# Mutations in a minibinder against a Cyprininae immunoglobulin domain

An exposed β-strand edge offers backbone amides and carbonyls that water can already satisfy, so a binder must replace that water while also fitting the side chains alongside. In this target, an immunoglobulin domain-containing protein from Cyprininae, those side chains were a mixture of polar, charged and aromatic groups.

Target sequence: SLGAEADEIVSAKEGDSFTLRTGFTERQGDHETEWRFGSSRTLLIRIKSGNVFTSSDTIFRDRLLLDRQTGDLTITNIKNEHTGVYELSIDLGQTEFKKKFVVTVYAPVPVPVITRYSPQCSSSSSSSSGFKRVLLCSVVNVEYQDINSYSCVVNNPVSTQITHLDISKLCQTCSDCDNWSQKEL

Starting 93-residue minibinder: QDPDGVTVEIKKLERISGNIYRLTLQATLANGSVLIYRQIIDLNNEKDLVDDFDLDDDDDDDDDEGGTLMQRVQRYQARLAKRARRIQANQQQ

Predicted starting complex, target first:
Amino acid sequence: SLGAEADEIVSAKEGDSFTLRTGFTERQGDHETEWRFGSSRTLLIRIKSGNVFTSSDTIFRDRLLLDRQTGDLTITNIKNEHTGVYELSIDLGQTEFKKKFVVTVYAPVPVPVITRYSPQCSSSSSSSSGFKRVLLCSVVNVEYQDINSYSCVVNNPVSTQITHLDISKLCQTCSDCDNWSQKEL
Amino acid sequence: QDPDGVTVEIKKLERISGNIYRLTLQATLANGSVLIYRQIIDLNNEKDLVDDFDLDDDDDDDDDEGGTLMQRVQRYQARLAKRARRIQANQQQ
């Protein structure tokens, strides 16, 4: 939760197989290893004395793989609903090892759309000033950006999409493209 | 301060009967991992029951067994810190 605890913060891409690593190359004997999820600390998977228990009837049904040698947990085809806190517990005898992972699952960002808010192609032949065009870089449910470069970029921690502006296509379908320098909106 | 990023704190020290105490220690590693160590301390005995796998990894044995409650607690804190540093070093290779 807070930086004083230094929980491992990780990001996952929706649809991936995503692995939480224990940091151990081998489990410590046949002692118990558990993975739990969420504020309710729902048991996901446990191995004790060679016996593996996997929870059923959860959002993790048929999605959990445990590496018996390391104790690493893999979540296949991870979804947004798997966002949350995962807790690893390993029983080392009189000592218990615990580690928390704060996992956020992101969908890939959509391809941004450059929208032209410049003058009508068919309207006027009126006077000109310097050519000034306003382009809007947009994606669904994200803030607008003013585009002064020839690309529009959107990203999140796991993905990036870029749409490049092709200036040659700004006027291909407009019969008044040769009048662009004369009017702007 | 702590040059390896390991800290050890007393989470709980409670008397359960007479001169018998239950100690709970927590070591926090640099990456946020935590070791929880629990020990019963009986001040009527010079030696406590310790799992050889956990903290007593040395053969040199303790010249400082026994002692006051706080002396014993301090030794367990030091041993847990040593264990935590070993785990941290192994995980970084």

All structures and binding effects described here were predicted computationally, and none was an experimental finding.

In the starting model, binder strand 3 paired with the target, with V34, I36 and R38 making backbone hydrogen bonds to target K98, E96 and Q94, respectively. A binder loop met target Q94 and T95, and helix 1 reached target T22 to F24. A script chose the mutations, and each mutant was built on and compared with the incumbent, the best design so far. Residues belong to the binder unless labelled as the target's.

## S33T/F53Y/D54A

Against the starting design, S33T/F53Y/D54A was predicted to bind far more weakly. S33 had rested on target F97, while in the loop F53 had grazed target L92 and D54 had hydrogen-bonded to target Q94 and T95. Alanine cannot replace the bonds of a carboxylate, a plausible cost, but the mutant could not be placed reliably and the cause remained open.

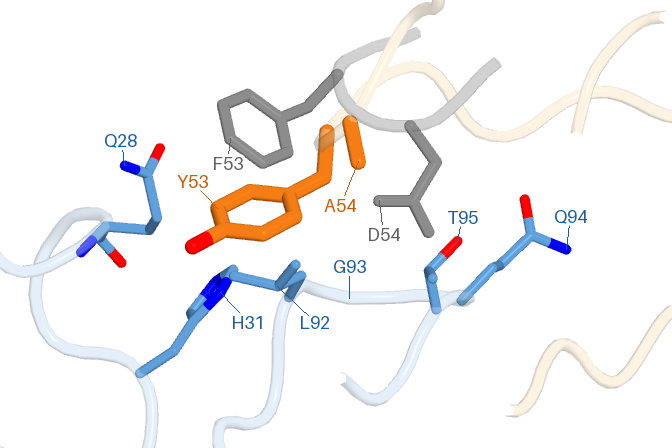
F53Y and D54A overlaid on the earlier pose, with old side chains gray, new ones orange and target residues, including L92, Q94 and T95, blue. The close-ups each come from a single predicted structure, whose polar contacts are dashed; some don't hold up in repeat predictions, and the text doesn't count them.

## V34I/Y37H/E65Q

The predicted affinity of V34I/Y37H/E65Q rose above that of the starting design, and this mutant became the incumbent. On strand 3, I34 kept the backbone bond to target K98. H37 lay against target Q94 as tyrosine had, but added hydrogen bonds to that residue's backbone and to target T95, suggesting that imidazole suited this polar patch. Loop position 65 stayed out of steady contact. Elsewhere, I36 gained contact with target K98, and Q39 lost its bond to target Q94.

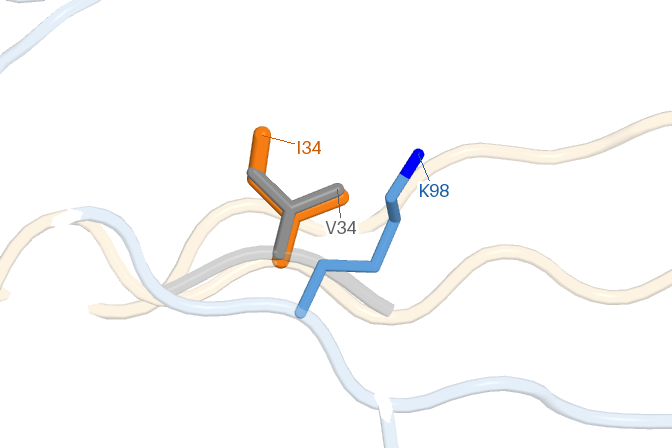
V34I beside target K98.

## H37D/D51R

H37D/D51R was dropped, with far worse modelled binding. D37 kept the hydrogen bond to target T95 but lost histidine's contacts with target Q94. In the loop, R51 still touched target Q94 without aspartate's bond to its backbone. R38 also lost its backbone pairing there, suggesting that this end of the strand had loosened.

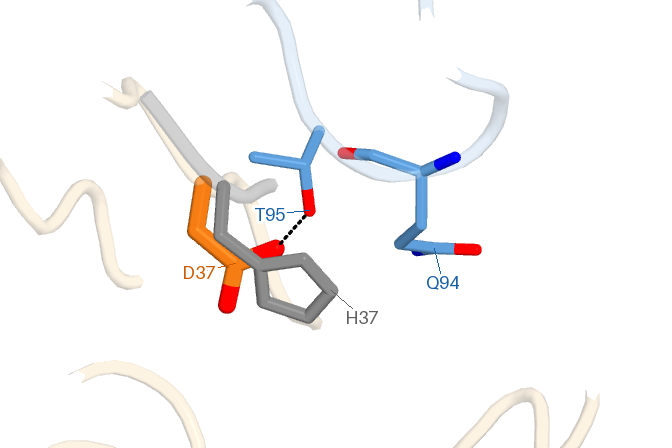
H37D with target Q94 and T95.

## L35Y/V50L/F53V

L35Y/V50L/F53V greatly weakened predicted binding, and no dependable complex emerged. L35, in strand 3, had nestled against target T95 and F97, whereas loop residues V50 and F53 had only brushed target Q94 and L92, respectively. Tyrosine's hydroxyl may have been hard to accommodate, or the other mutations may have reshaped the loop.

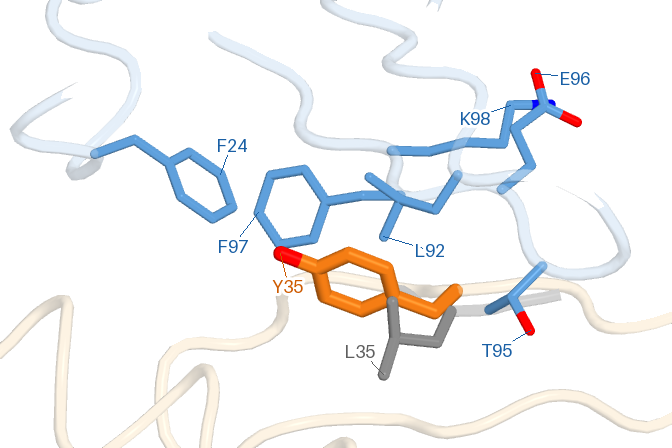
L35Y overlaid on the earlier pose, near target F24, T95 and F97.

## Q39R/D51S

In Q39R/D51S, the computed association with the target was much weaker than in the incumbent. Q39, on strand 3, had skimmed target Q94, and R39 found no lasting partner. S51 hydrogen-bonded to target Q94 but lacked aspartate's close fit and its bond to that residue's backbone. H37 no longer lay against target Q94, nor R83 against target T95, so the disturbance apparently spread.

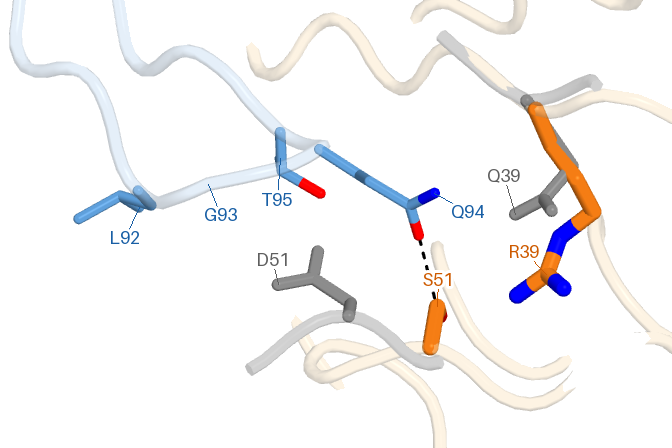
D51S and Q39R near target G93, Q94 and T95.

## N31Q/R38G

Relative to the incumbent, N31Q/R38G was a far weaker predicted binder, with no trustworthy bound arrangement. Loop residue N31 had been marginal to target A6 and K99, but R38 had both paired with target Q94 and formed a salt bridge with target E96. Glycine removed the charge and probably made the strand more flexible.

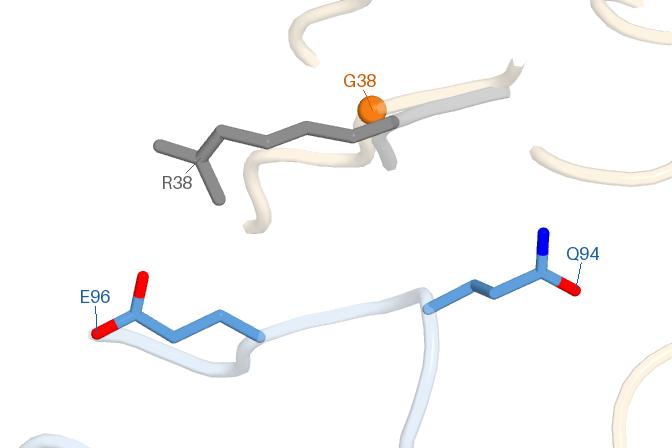
R38G overlaid on the earlier pose, with target Q94 and E96.

## L49E/Q77L

The modelled affinity of L49E/Q77L exceeded the incumbent's, and both mutations were carried forward. L49 had made no persistent contact, whereas E49 hydrogen-bonded to target Q94 through its own backbone, so glutamate may have acted by repositioning the loop. Helix position 77 had no stable target partner before or after. Q39 regained its bond to target Q94, although R83 no longer lay closely against target T95.

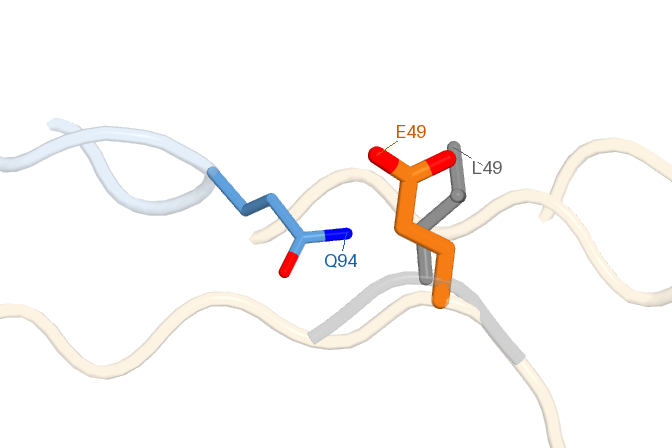
L49E beside target Q94.

## L35K/V50I/F53Y

L35K/V50I/F53Y was discarded because it was expected to bind far worse. Its placement was uncertain, but lysine would have brought a charge to where L35 had met target T95 and the ring of target F97. In the loop, F53Y added a hydroxyl to a ring resting on target L92, and V50I added bulk near target Q94. Any of these could have contributed.

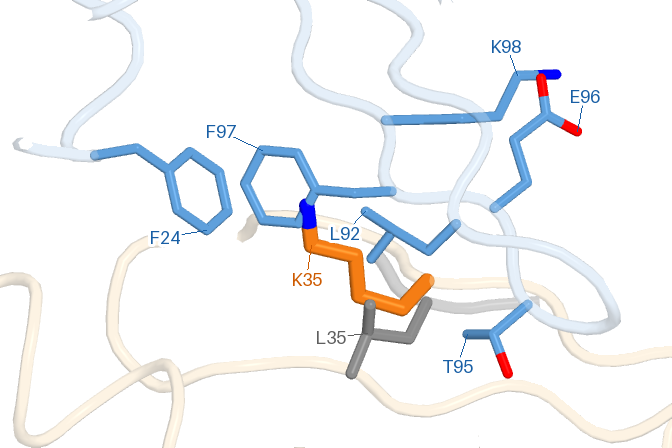
L35K overlaid on the earlier pose, near target F24, T95 and F97.

## Q26V/R38Q

Q26V/R38Q sharply reduced computed binding. Q38 preserved the backbone bond to target Q94 but lost the salt bridge to target E96, which suggested that the positive charge mattered beyond strand pairing. Contacts of Q39 with target Q94 and of I87 with target F24 also disappeared. Position 26, on strand 2, was outside the interface in both models, though an indirect effect remained possible.

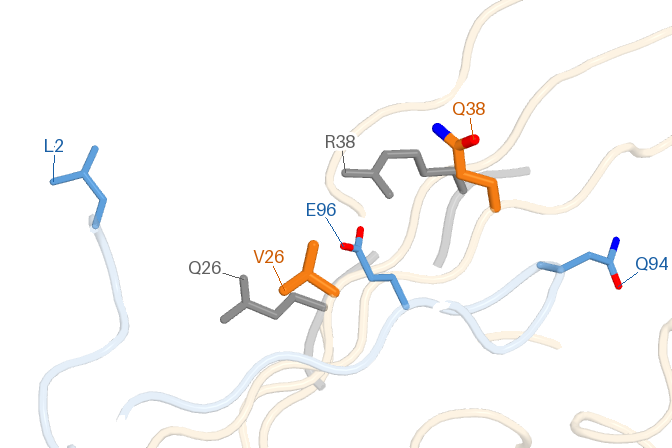
R38Q and Q26V with target L2, Q94 and E96.

## I20T/R83I/Q88N

In I20T/R83I/Q88N, predicted binding was stronger than in the incumbent, which it replaced. The mutated residues' own contacts did not explain this: I83 gave up arginine's hydrogen bond to target T95, and positions 20 (strand 2) and 88 (helix 1) remained without steady partners. The helix may have settled differently, since I87 gained contact with target F97 and Q91 bonded to target K99 while easing off target G23. Q39 again lost its bond to target Q94.

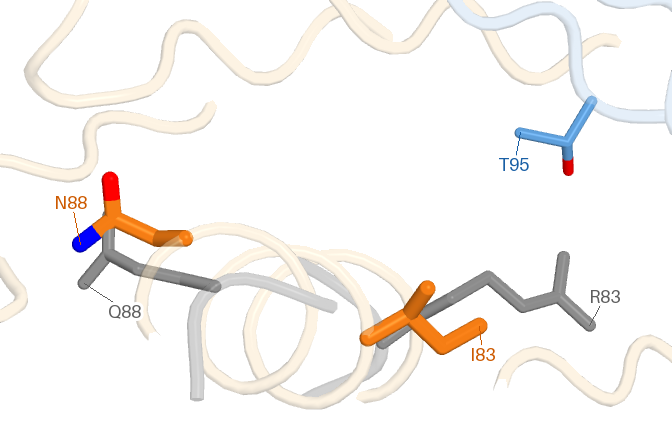
R83I and Q88N with target T95.

## N31K/G32V/V50I

Compared with the incumbent, N31K/G32V/V50I had far weaker predicted binding and no well-defined docking. G32, on strand 3, had made a backbone hydrogen bond with target A6, an approach that branched valine might have obstructed. N31 had lightly touched target A6 to E8 and K99, and V50 had been peripheral to target Q94.

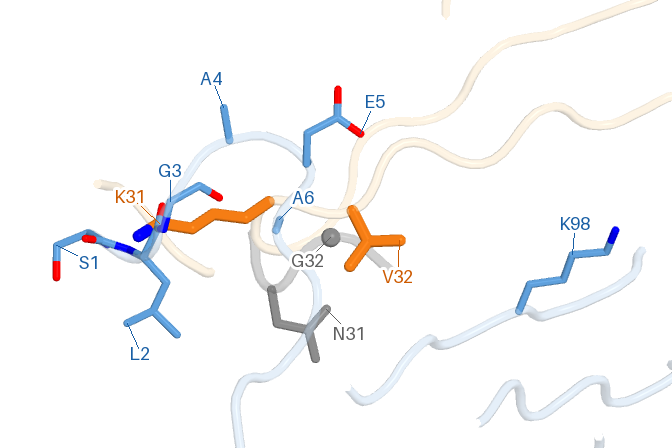
N31K and G32V overlaid on the earlier pose, near target A4, E5, A6 and K98.

## G32A/N90S

The expected affinity of G32A/N90S sank far below the incumbent's, and its position on the target was unresolved. Helix residue N90 had only grazed target G23, making G32A the likelier cause. Even a methyl group may have crowded the pairing with target A6 or disfavored the local backbone conformation.

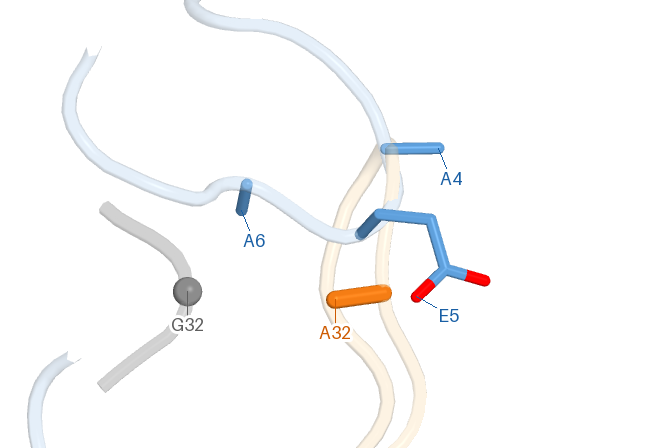
G32A overlaid on the earlier pose, with target A4, E5 and A6.

## L29R/D51F/Q91D

L29R/D51F/Q91D was set aside, with much poorer computed binding. Q91 had bridged the backbone of target T22 and target K99 by hydrogen bonds, whereas the shorter D91 merely brushed target G23. Nonpolar F51 lost aspartate's bonds to target Q94, and the bond from E49 went too. Position 29, on strand 2, stayed marginal to target F97. New contact between I34 and target K98 apparently did not offset these losses.

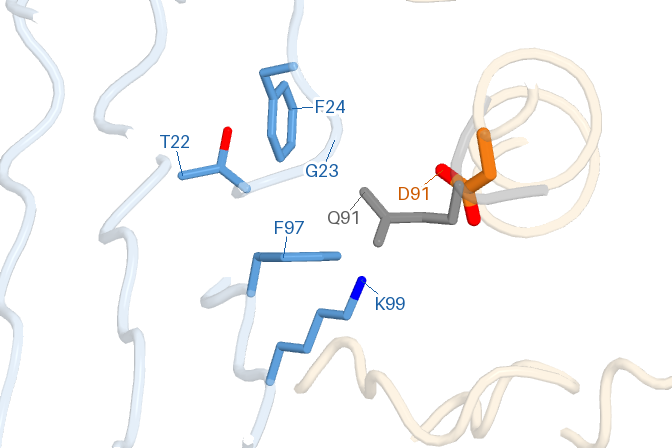
Q91D near target T22, G23 and K99.

## S33Q/I36N

S33Q/I36N severely weakened modelled binding and left no credible complex. S33 had fitted against target F97 and K99, where glutamine may have been too large. I36 had paired with the backbone of target E96. Asparagine offers the same backbone groups but favors β-structure less, which could have undermined that pairing.

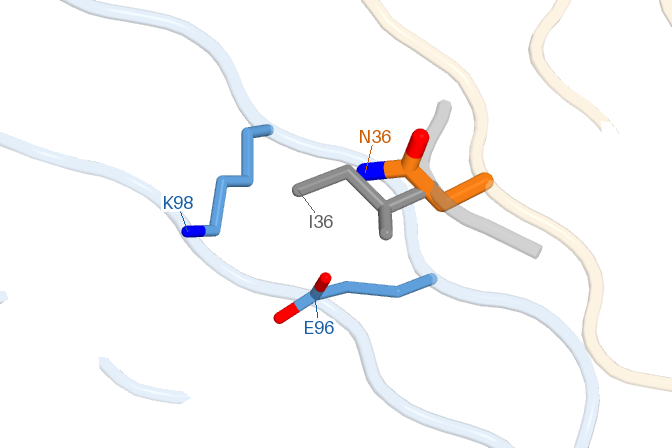
I36N with target E96 and K98.

## S33N/L35R/R38M

In S33N/L35R/R38M, the predicted hold on the target was far weaker than in the incumbent, and new contacts could not be assigned. Along strand 3, asparagine enlarged the side chain beside target F97 and K99, arginine put a charge where leucine had met target T95 and F97, and methionine could not form the salt bridge with target E96. Each was a plausible liability.

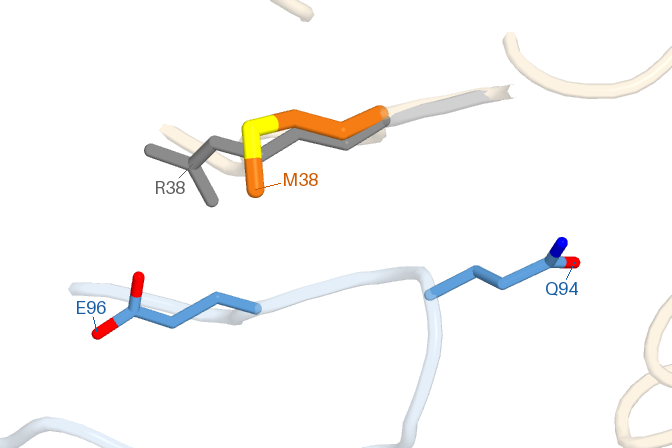
R38M overlaid on the earlier pose, with target Q94 and E96.

## L35R/I36L/N90E

The computed affinity of L35R/I36L/N90E fell far below the incumbent's, without a reliable binding geometry. Arginine again seemed ill suited to leucine's place against target T95 and F97. However, I36L also removed a strand-favoring β-branch opposite target E96, and N90E introduced a charge near target G23.

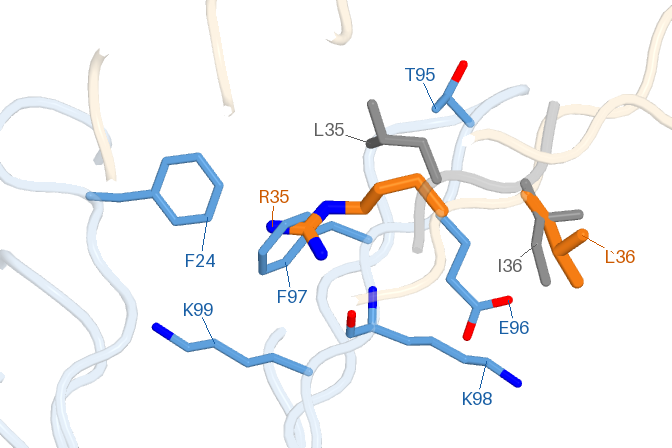
I36L and L35R overlaid on the earlier pose, near target T95, E96, F97 and K98.

## R38L/V50I/N90Y

The predicted affinity of R38L/V50I/N90Y dropped far beneath the incumbent's, and the bound structure was indeterminate. Like the other replacements for R38, leucine offered no charge to target E96. V50 and N90 had made only glancing contact with target Q94 and G23, respectively, so the effect of enlarging them was unclear.

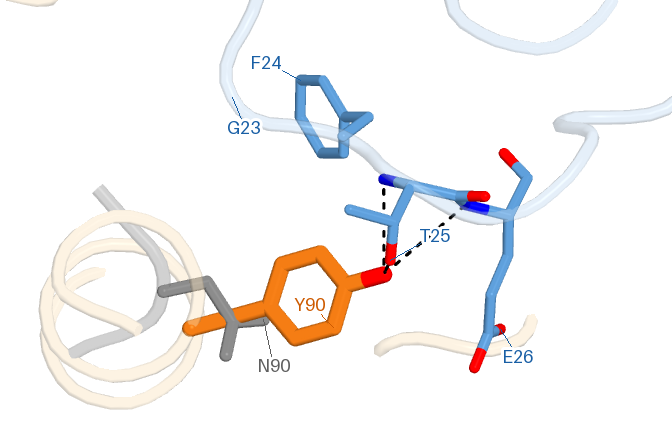
N90Y near target G23, F24, T25 and E26.

## L29V/L35F/L55E

L29V/L35F/L55E brought no clear gain or loss in predicted binding, and the incumbent stood. F35 kept leucine's contact with target F97 but not with target T95, suggesting that a larger nonpolar group was tolerable. V29 lost a faint contact with target F97, and loop position 55 remained uninvolved. New contacts of N31 with target K99, I36 with target E96 and D51 with the backbone of target T95 may have compensated.

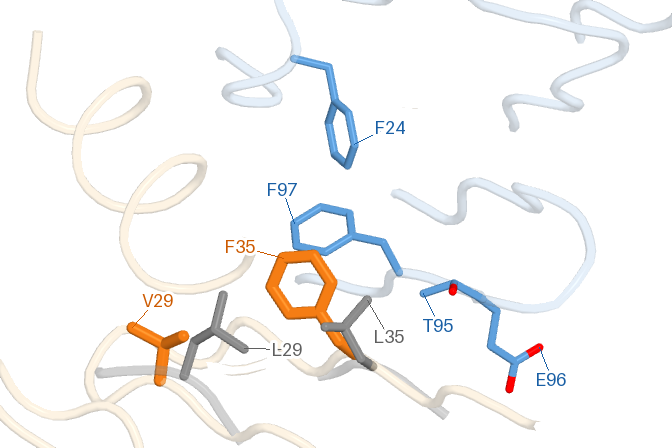
L35F and L29V near target F24, T95 and F97.

## The resulting design and the target's preferences

The best design carried I20T/V34I/Y37H/L49E/E65Q/Q77L/R83I/Q88N and was predicted to bind far better than the start.

Final sequence: QDPDGVTVEIKKLERISGNTYRLTLQATLANGSILIHRQIIDLNNEKDEVDDFDLDDDDDDDDDQGGTLMQRVQRYLARLAKIARRINANQQQ

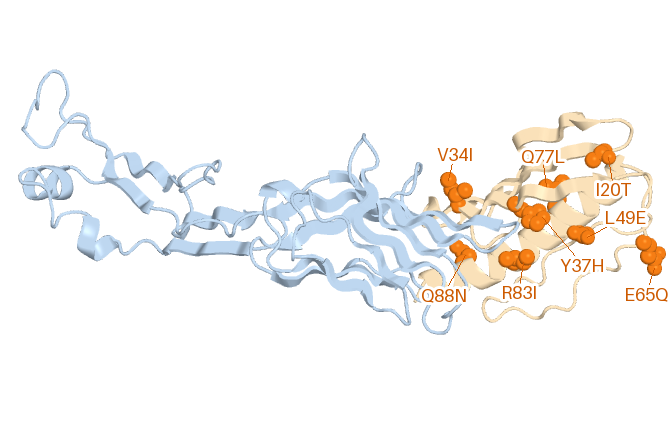
The final complex, with the target pale blue, the binder pale orange and side chains that differ from the start shown as orange spheres.

Because no mutation was tested alone, preferences at single positions remained inferences. The predictions favored a binder strand whose positions 32, 34, 36 and 38 paired with the backbone of target A6, K98, E96 and Q94. Along it, they favored glycine at 32, a small serine at 33, β-branched residues at 34 and 36, leucine or phenylalanine at 35 against target F97, histidine at 37 beside target Q94 and T95, and arginine at 38 opposite target E96.

Around that strand, the favored design held target Q94 with D51 and the backbone of E49, set nonpolar F53 against target L92 and I87 against target F24 and F97, and reached target T22 and K99 with polar Q91. The predictions disfavored mutants that enlarged position 32 or 33, placed a charge or hydroxyl at 35, neutralized 38, or replaced I36, D51 or F53. Changes at N31, V50 and N90 also appeared only in much weaker predicted binders, so a light contact was no assurance that a position was free to vary.